# A nanobody against a BrnT family toxin

The binder covers a mixed surface on a BrnT family toxin from Chromatiaceae: an N-terminal strand, a helix bearing both acidic and hydrophobic side chains, and loops that offer aromatic rings and exposed backbone.

Target sequence: MDFEWDETKRQANWRKHGVDFADAVEVFYDDLSCSMPDPDHHAEQRFLITGTDAFGRVLLVVYAQPDHQTIRLISARPATPAERRHYEQG

Starting nanobody: EVQLVESGGGLVQPGGSLRLSCAASGFPISDSRMSWVRQAPGKGLEWIGRIHRNGKARYNPSLKSLVTISRDNSKNTLYLQMNSLRAEDTATYYCARLDVDVEENRARIMDYWGQGTTVTVSS

Predicted structure:
Amino acid sequence: MDFEWDETKRQANWRKHGVDFADAVEVFYDDLSCSMPDPDHHAEQRFLITGTDAFGRVLLVVYAQPDHQTIRLISARPATPAERRHYEQG
Amino acid sequence: EVQLVESGGGLVQPGGSLRLSCAASGFPISDSRMSWVRQAPGKGLEWIGRIHRNGKARYNPSLKSLVTISRDNSKNTLYLQMNSLRAEDTATYYCARLDVDVEENRARIMDYWGQGTTVTVSS
């Protein structure tokens, strides 16, 4: 599984949310993660995943999967208290 | 060269406790996410828990009352403390390193595994 992102979006995400995409990729290797389709309409189908990053923070990550072996990170932010409680309930 | 060597396995009675060690070389253990995973005979892999770079651990919910993961950065060693052991805890126990290789606007994740140490819980 390969991960990619737009470098401008990585920098904007860090400034807005304090989350580096490089740390957020570990969310996809969290055995406790939960993923679902993003209900918002986009030209490319997006997905939401909740899981822990390199530092153990629970994040919500928005991503696309342009092919079977590639994940593109679009945004990553700390989970809200409600999202974190849902993740921790399993 | 990255190496992970587990030790501390053996025969233990039900209800007993055991501490496993994972000696790491080729990288500082504090720079990576480290995990413990086990495989009972004839079963698939079961994730036990992980310790993040900041030293905080998270556990498989079914095991979290029985296990504790810690590390000693000065010895570059990861530990798994197991308590109240049962026959179903009989398994080979592995430590693993998750390494994220970032190059420009891409990342690839690499797993490194030890050879395992065997724990047998039997009276």

Numbering runs sequentially along each chain, without an antibody scheme. Every structure here is predicted, and every binding outcome is inferred from those models rather than measured. Each mutant carries swaps in the binder and is compared with the template, the best design so far, which changes only when predicted binding improves.

1. With p.Asn54Trp in CDR2, predicted binding is greatly reduced. Asn54 lies against target Phe55 and hydrogen-bonds to its backbone, whereas the mutant has no reliable pose. A bulky indole probably cannot reproduce the small amide's fit.

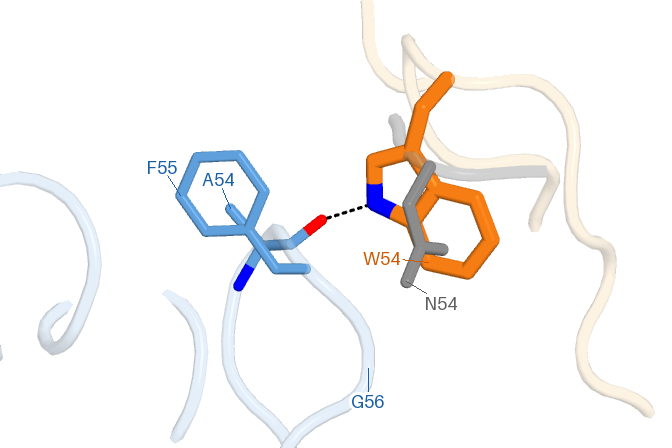
The p.Asn54Trp swap, with the old side chain gray, the new one orange, and target Ala54, Phe55 and Gly56 blue. Each close-up shows one of several predicted models, with close polar atoms joined by dashes; only those that persist from model to model count as bonds in the text.

2. Pairing p.Arg53Ser in CDR2 with p.Arg108Tyr in CDR3 sharply reduces predicted binding. The arginines form salt bridges with target Asp23 and Asp2, respectively. Losing both charges may explain why the mutant cannot be placed with confidence, but their effects are not separated.

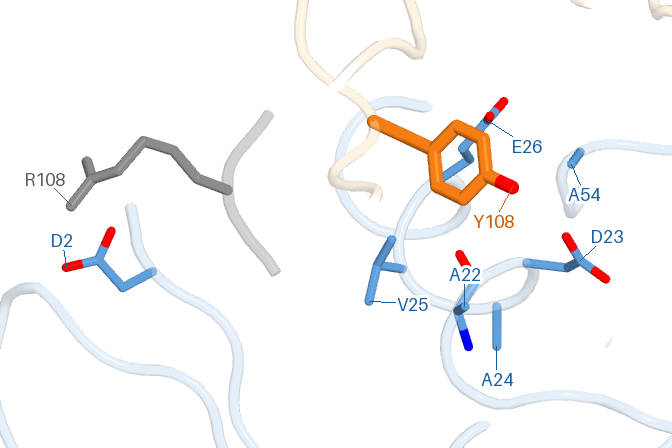
The p.Arg108Tyr swap on the template's pose, with target residues including Asp2 and Asp23.

3. For p.Val100Thr with p.Glu104Asp, both in CDR3, predicted binding is greatly reduced. Val100 rests on target Val25 and Glu26, while Glu104 only grazes the surface. No dependable complex emerges, perhaps because a hydroxyl disturbs the valine's packing, although either swap could be responsible.

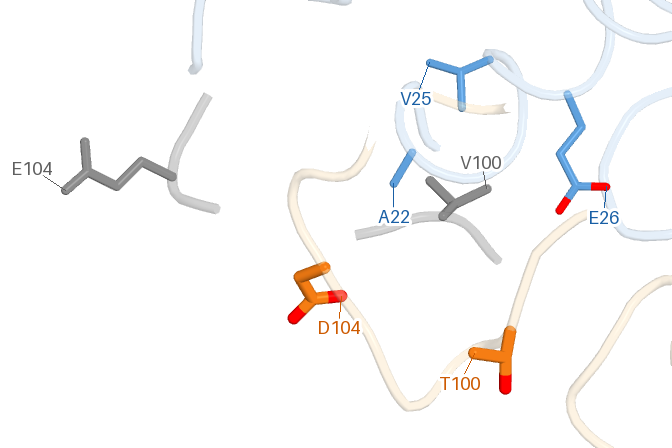
The p.Val100Thr and p.Glu104Asp swaps on the template's pose, with target Ala22, Val25 and Glu26.

4. The CDR2 swap p.His52Gln reduces predicted binding. His52 hydrogen-bonds to the backbone of target Asp53 and Gly56 and lies against Phe55 and Gly56. Glutamine touches target Ala54 and Gly56 but makes neither bond. Elsewhere, binder Arg33, Arg53 and Arg58 gain polar contacts, while Asn54 and Arg58 lose packing. The gains apparently do not repay the losses.

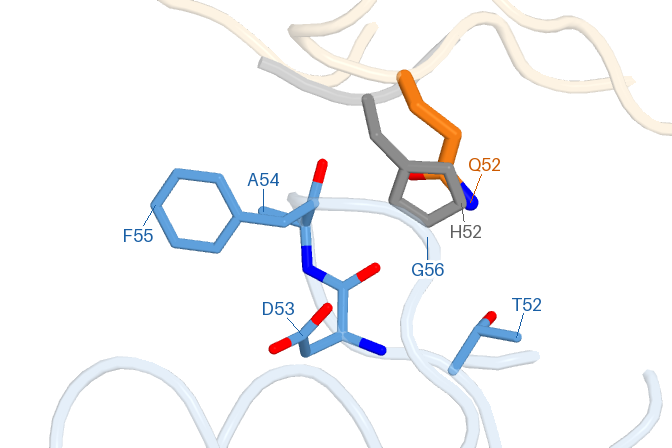
The p.His52Gln swap beside target Thr52 through Gly56.

5. Under p.Arg106Asn in CDR3, predicted binding is severely reduced. Arg106 merely brushes target Phe3, Glu4 and Trp5, yet the mutant's placement becomes uncertain. The contacts do not explain this.

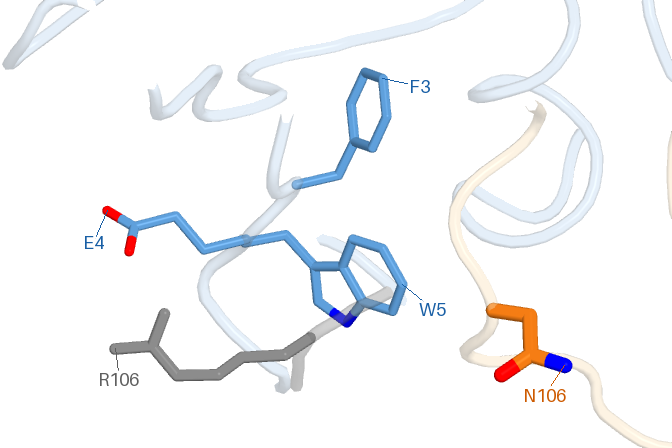
The p.Arg106Asn swap on the template's pose, with target Phe3, Glu4 and Trp5.

6. The CDR3 mutant combining p.Glu104Lys and p.Ala107Leu shows greatly reduced predicted binding. Glu104 is peripheral, but Ala107 pairs its backbone with that of target Phe3 and sits against Trp5. Leucine may crowd this pairing, though the charge reversal could also contribute to the lack of a credible pose.

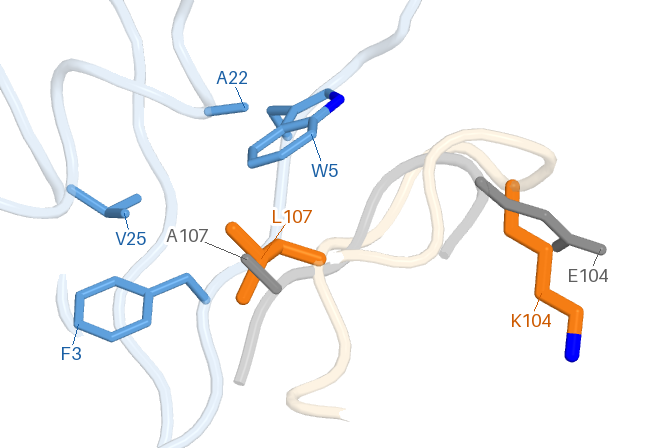
The p.Ala107Leu and p.Glu104Lys swaps with target Phe3, Trp5, Ala22 and Val25.

7. Introducing p.Leu98Met in CDR3 strongly reduces predicted binding. Leu98 nestles against Glu26 and Tyr29 of the target helix, and the mutant has no trustworthy placement. Since methionine is also hydrophobic, leucine's branched, less flexible shape seems to matter.

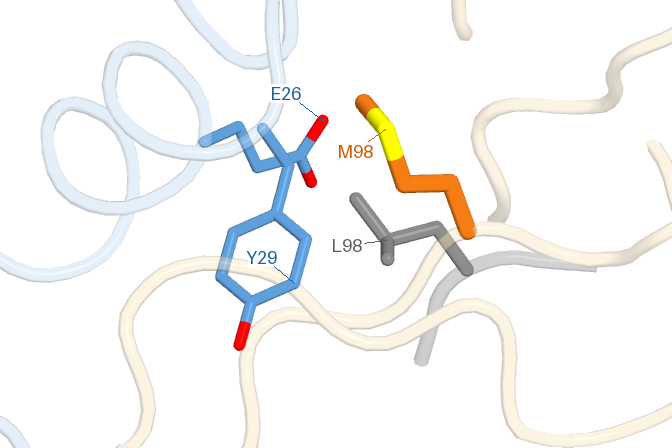
The p.Leu98Met swap on the template's pose, with target Glu26 and Tyr29.

8. With p.Ala107Gly, predicted binding is greatly reduced, and the docking becomes uncertain. Glycine could in principle keep the backbone bond to target Phe3. However, it removes a methyl group near target Trp5 and probably loosens the loop.

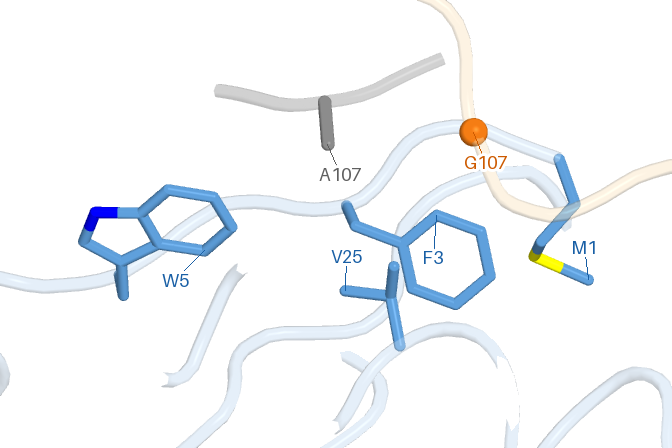
The p.Ala107Gly swap on the template's pose, with target Met1, Phe3, Trp5 and Val25.

9. At the same position, p.Ala107Trp sharply reduces predicted binding. No convincing arrangement replaces alanine's contacts with target Phe3 and Trp5. Together with the glycine and leucine mutants, this suggests a site that needs a small side chain and has little room for more.

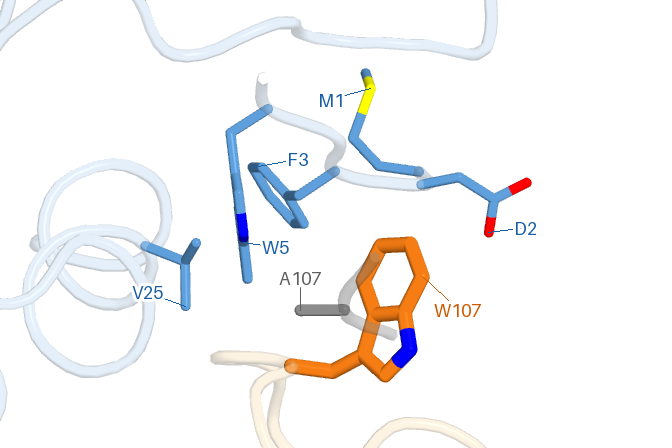
The p.Ala107Trp swap on the template's pose, with target residues including Phe3 and Trp5.

10. The p.His52Ile mutant has greatly reduced predicted binding and no reliable pose. Isoleucine's side chain cannot hydrogen-bond to the backbone of target Asp53 or Gly56. The milder loss with glutamine suggests that both polarity and ring shape count here.

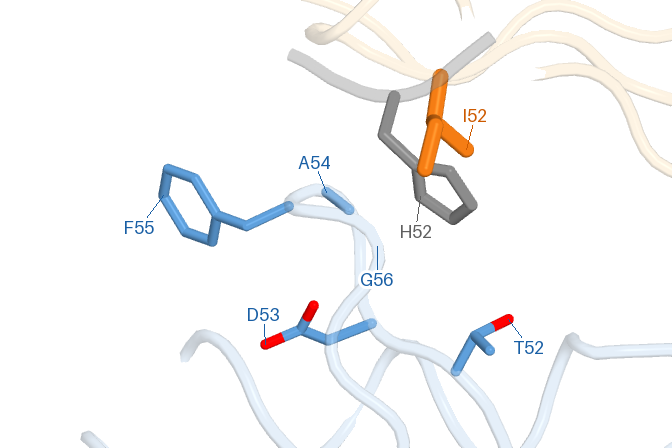
The p.His52Ile swap beside target Thr52 through Gly56.

11. When p.His52Trp accompanies the CDR3 swap p.Asn105Tyr, predicted binding is severely reduced. His52 holds the target backbone around Phe55, while Asn105 lies against target Trp5 and hydrogen-bonds to its backbone. Larger rings could disrupt either site, and the model is too uncertain to say which.

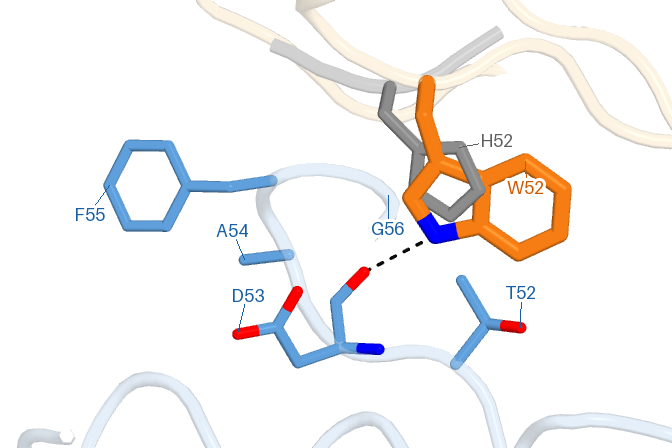
The p.His52Trp swap beside target Thr52 through Gly56.

12. Together, p.Arg58Thr in CDR2 and p.Asn105Val greatly reduce predicted binding. Arg58 touches target Thr52 and forms a salt bridge with Glu88. Threonine lacks that charge, and valine lacks the amide that sits by target Trp5. Either loss might account for the poorly defined complex.

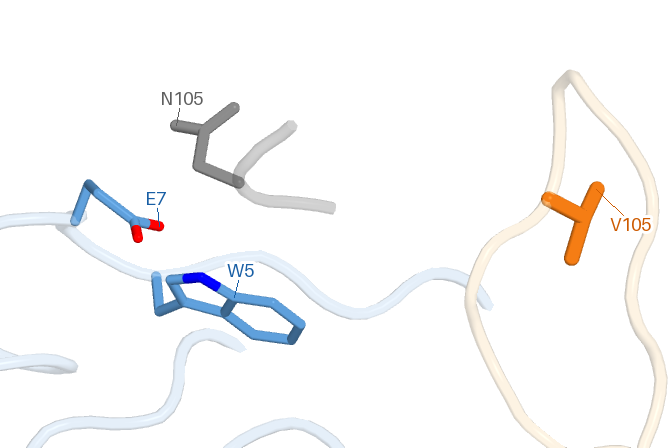
The p.Asn105Val swap on the template's pose, with target Trp5 and Glu7.

13. After p.Ile109His in CDR3, predicted binding is strongly reduced. Ile109 covers a hydrophobic patch formed by target Phe3, Val25 and Tyr29, spanning strand and helix. The mutant finds no dependable fit, plausibly because burying a polar imidazole there is costly.

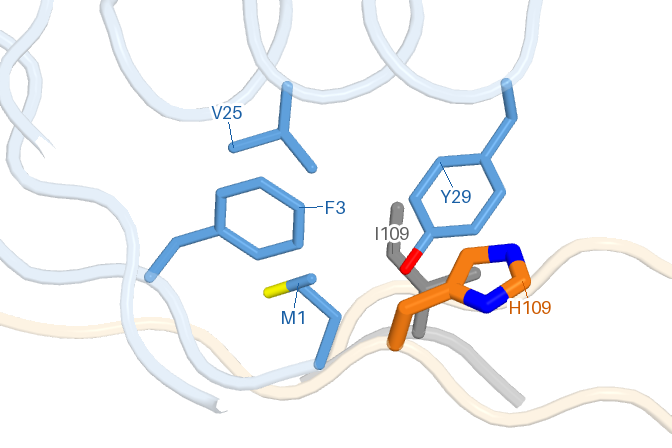
The p.Ile109His swap with target Met1, Phe3, Val25 and Tyr29.

14. Combining p.Arg53His with p.Val100Gly reduces predicted binding. In the template, Arg53 bridges to target Asp23, shares a backbone hydrogen bond with Ala54 and leans on Phe55, while binder Val100 meets the target helix. The mutant adopts a different pose in which neither new residue keeps steady contact. Both swaps may contribute.

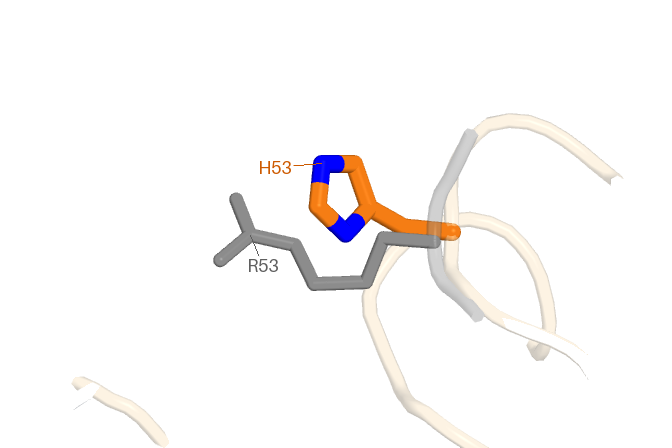
The p.Arg53His swap with the template laid onto the new pose, and no target residue near enough to draw.

15. With p.Glu104Tyr and p.Asp111Glu, both in CDR3, predicted binding is improved. Tyr104, like the glutamate before it, only skims target Trp5, Glu7 and Arg10. Asp111 has no steady contact, whereas Glu111, longer by a methylene, rests on target Tyr29. That reach may help, but neither swap is tested alone. This mutant becomes the template.

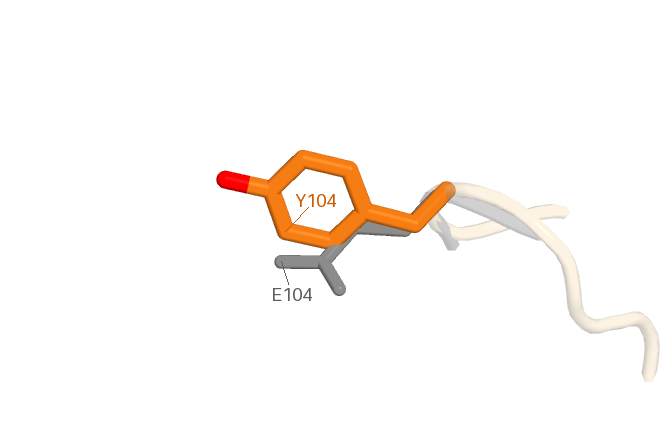
The p.Glu104Tyr swap, with no target residue near enough to draw.

16. The swap p.Arg58Tyr improves predicted binding. Tyrosine gives up the salt bridge to target Glu88, keeps contact with Thr52, adds packing against Gly56 and Tyr87, and hydrogen-bonds to the Gly56 backbone. Binder His52 also regains its bond to that backbone. A ring tipped with a hydroxyl appears to suit this surface better than a flexible charge, and the swap is carried forward.

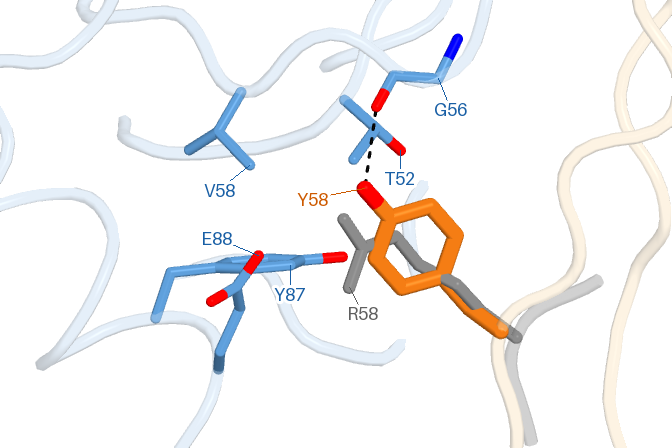
The p.Arg58Tyr swap with target Thr52, Gly56, Val58, Tyr87 and Glu88.

17. Making p.Tyr104Gly leaves predicted binding essentially unchanged. In the current template, Tyr104 lies against target Glu7, and its backbone hydrogen-bonds to Arg10. Glycine hardly meets the target, and binder Val102 loses contact with target Ala22. These contacts seem dispensable, but the template keeps Tyr104.

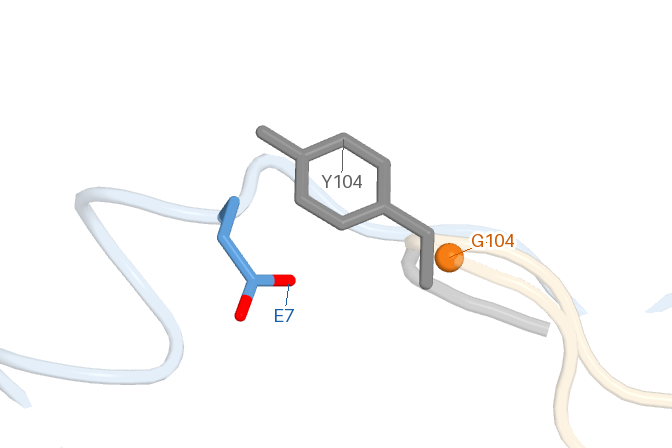
The p.Tyr104Gly swap beside target Glu7.

18. For p.Ala57Thr in CDR2, predicted binding is about the same. Neither side chain makes steady contact with the target, which probably explains the tolerance. The template keeps Ala57.

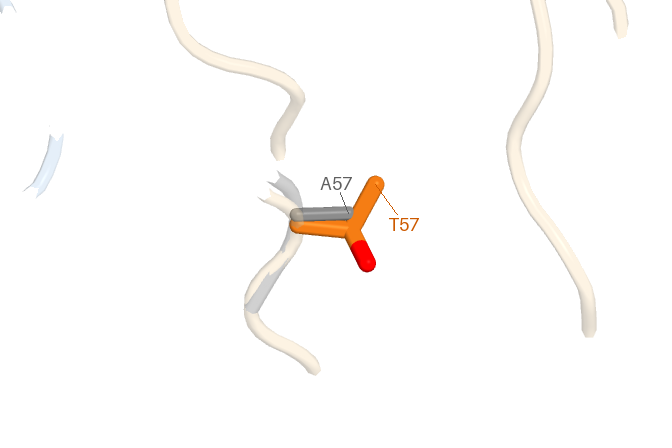
The p.Ala57Thr swap, with no target residue near enough to draw.

The best design is mutant 16, carrying p.Arg58Tyr, p.Glu104Tyr and p.Asp111Glu. Its predicted binding is greatly improved over the start, and its interface is modelled with confidence.

Final sequence: EVQLVESGGGLVQPGGSLRLSCAASGFPISDSRMSWVRQAPGKGLEWIGRIHRNGKAYYNPSLKSLVTISRDNSKNTLYLQMNSLRAEDTATYYCARLDVDVEYNRARIMEYWGQGTTVTVSS

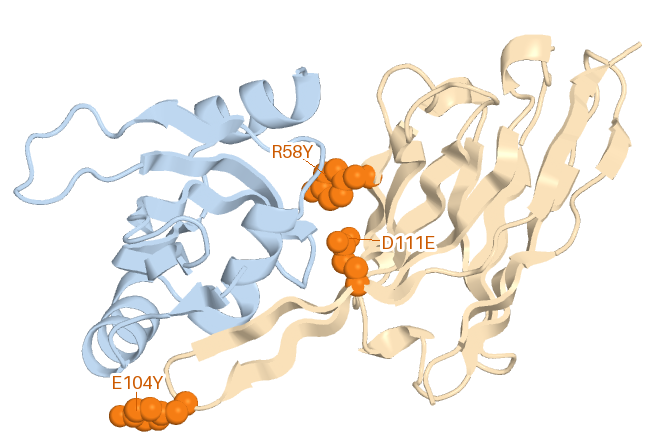
The whole final complex, with the target pale blue, the binder pale orange, and side chains that differ from the start as orange spheres.

Against this target, the predictions favor a binder that hydrogen-bonds to exposed backbone and fits closely around it. In CDR2, that means histidine at 52, a small amide at 54 and tyrosine at 58, gathered around target Phe55 and Gly56. In CDR3, they favor alanine at 107 against the target's N-terminal strand, and branched hydrophobic side chains at 98 and 109 against its helix. Binder Val100, Asn105 and the salt-bridging Arg53 and Arg108 also look worth keeping, as does Glu111 beside target Tyr29, although the evidence for these comes from paired swaps. Binder Arg33, Trp47 and Arg50 contact the target around Tyr29 to Leu32 but remain untested.

The models tolerate threonine at binder position 57, and glycine in place of tyrosine at 104. They disfavor a bulky ring at 54, either glycine or bulk at 107, a polar ring at 109, methionine at 98 and every tested replacement of His52. They also disfavor asparagine at 106, so a light contact alone is no assurance that a residue is free to change.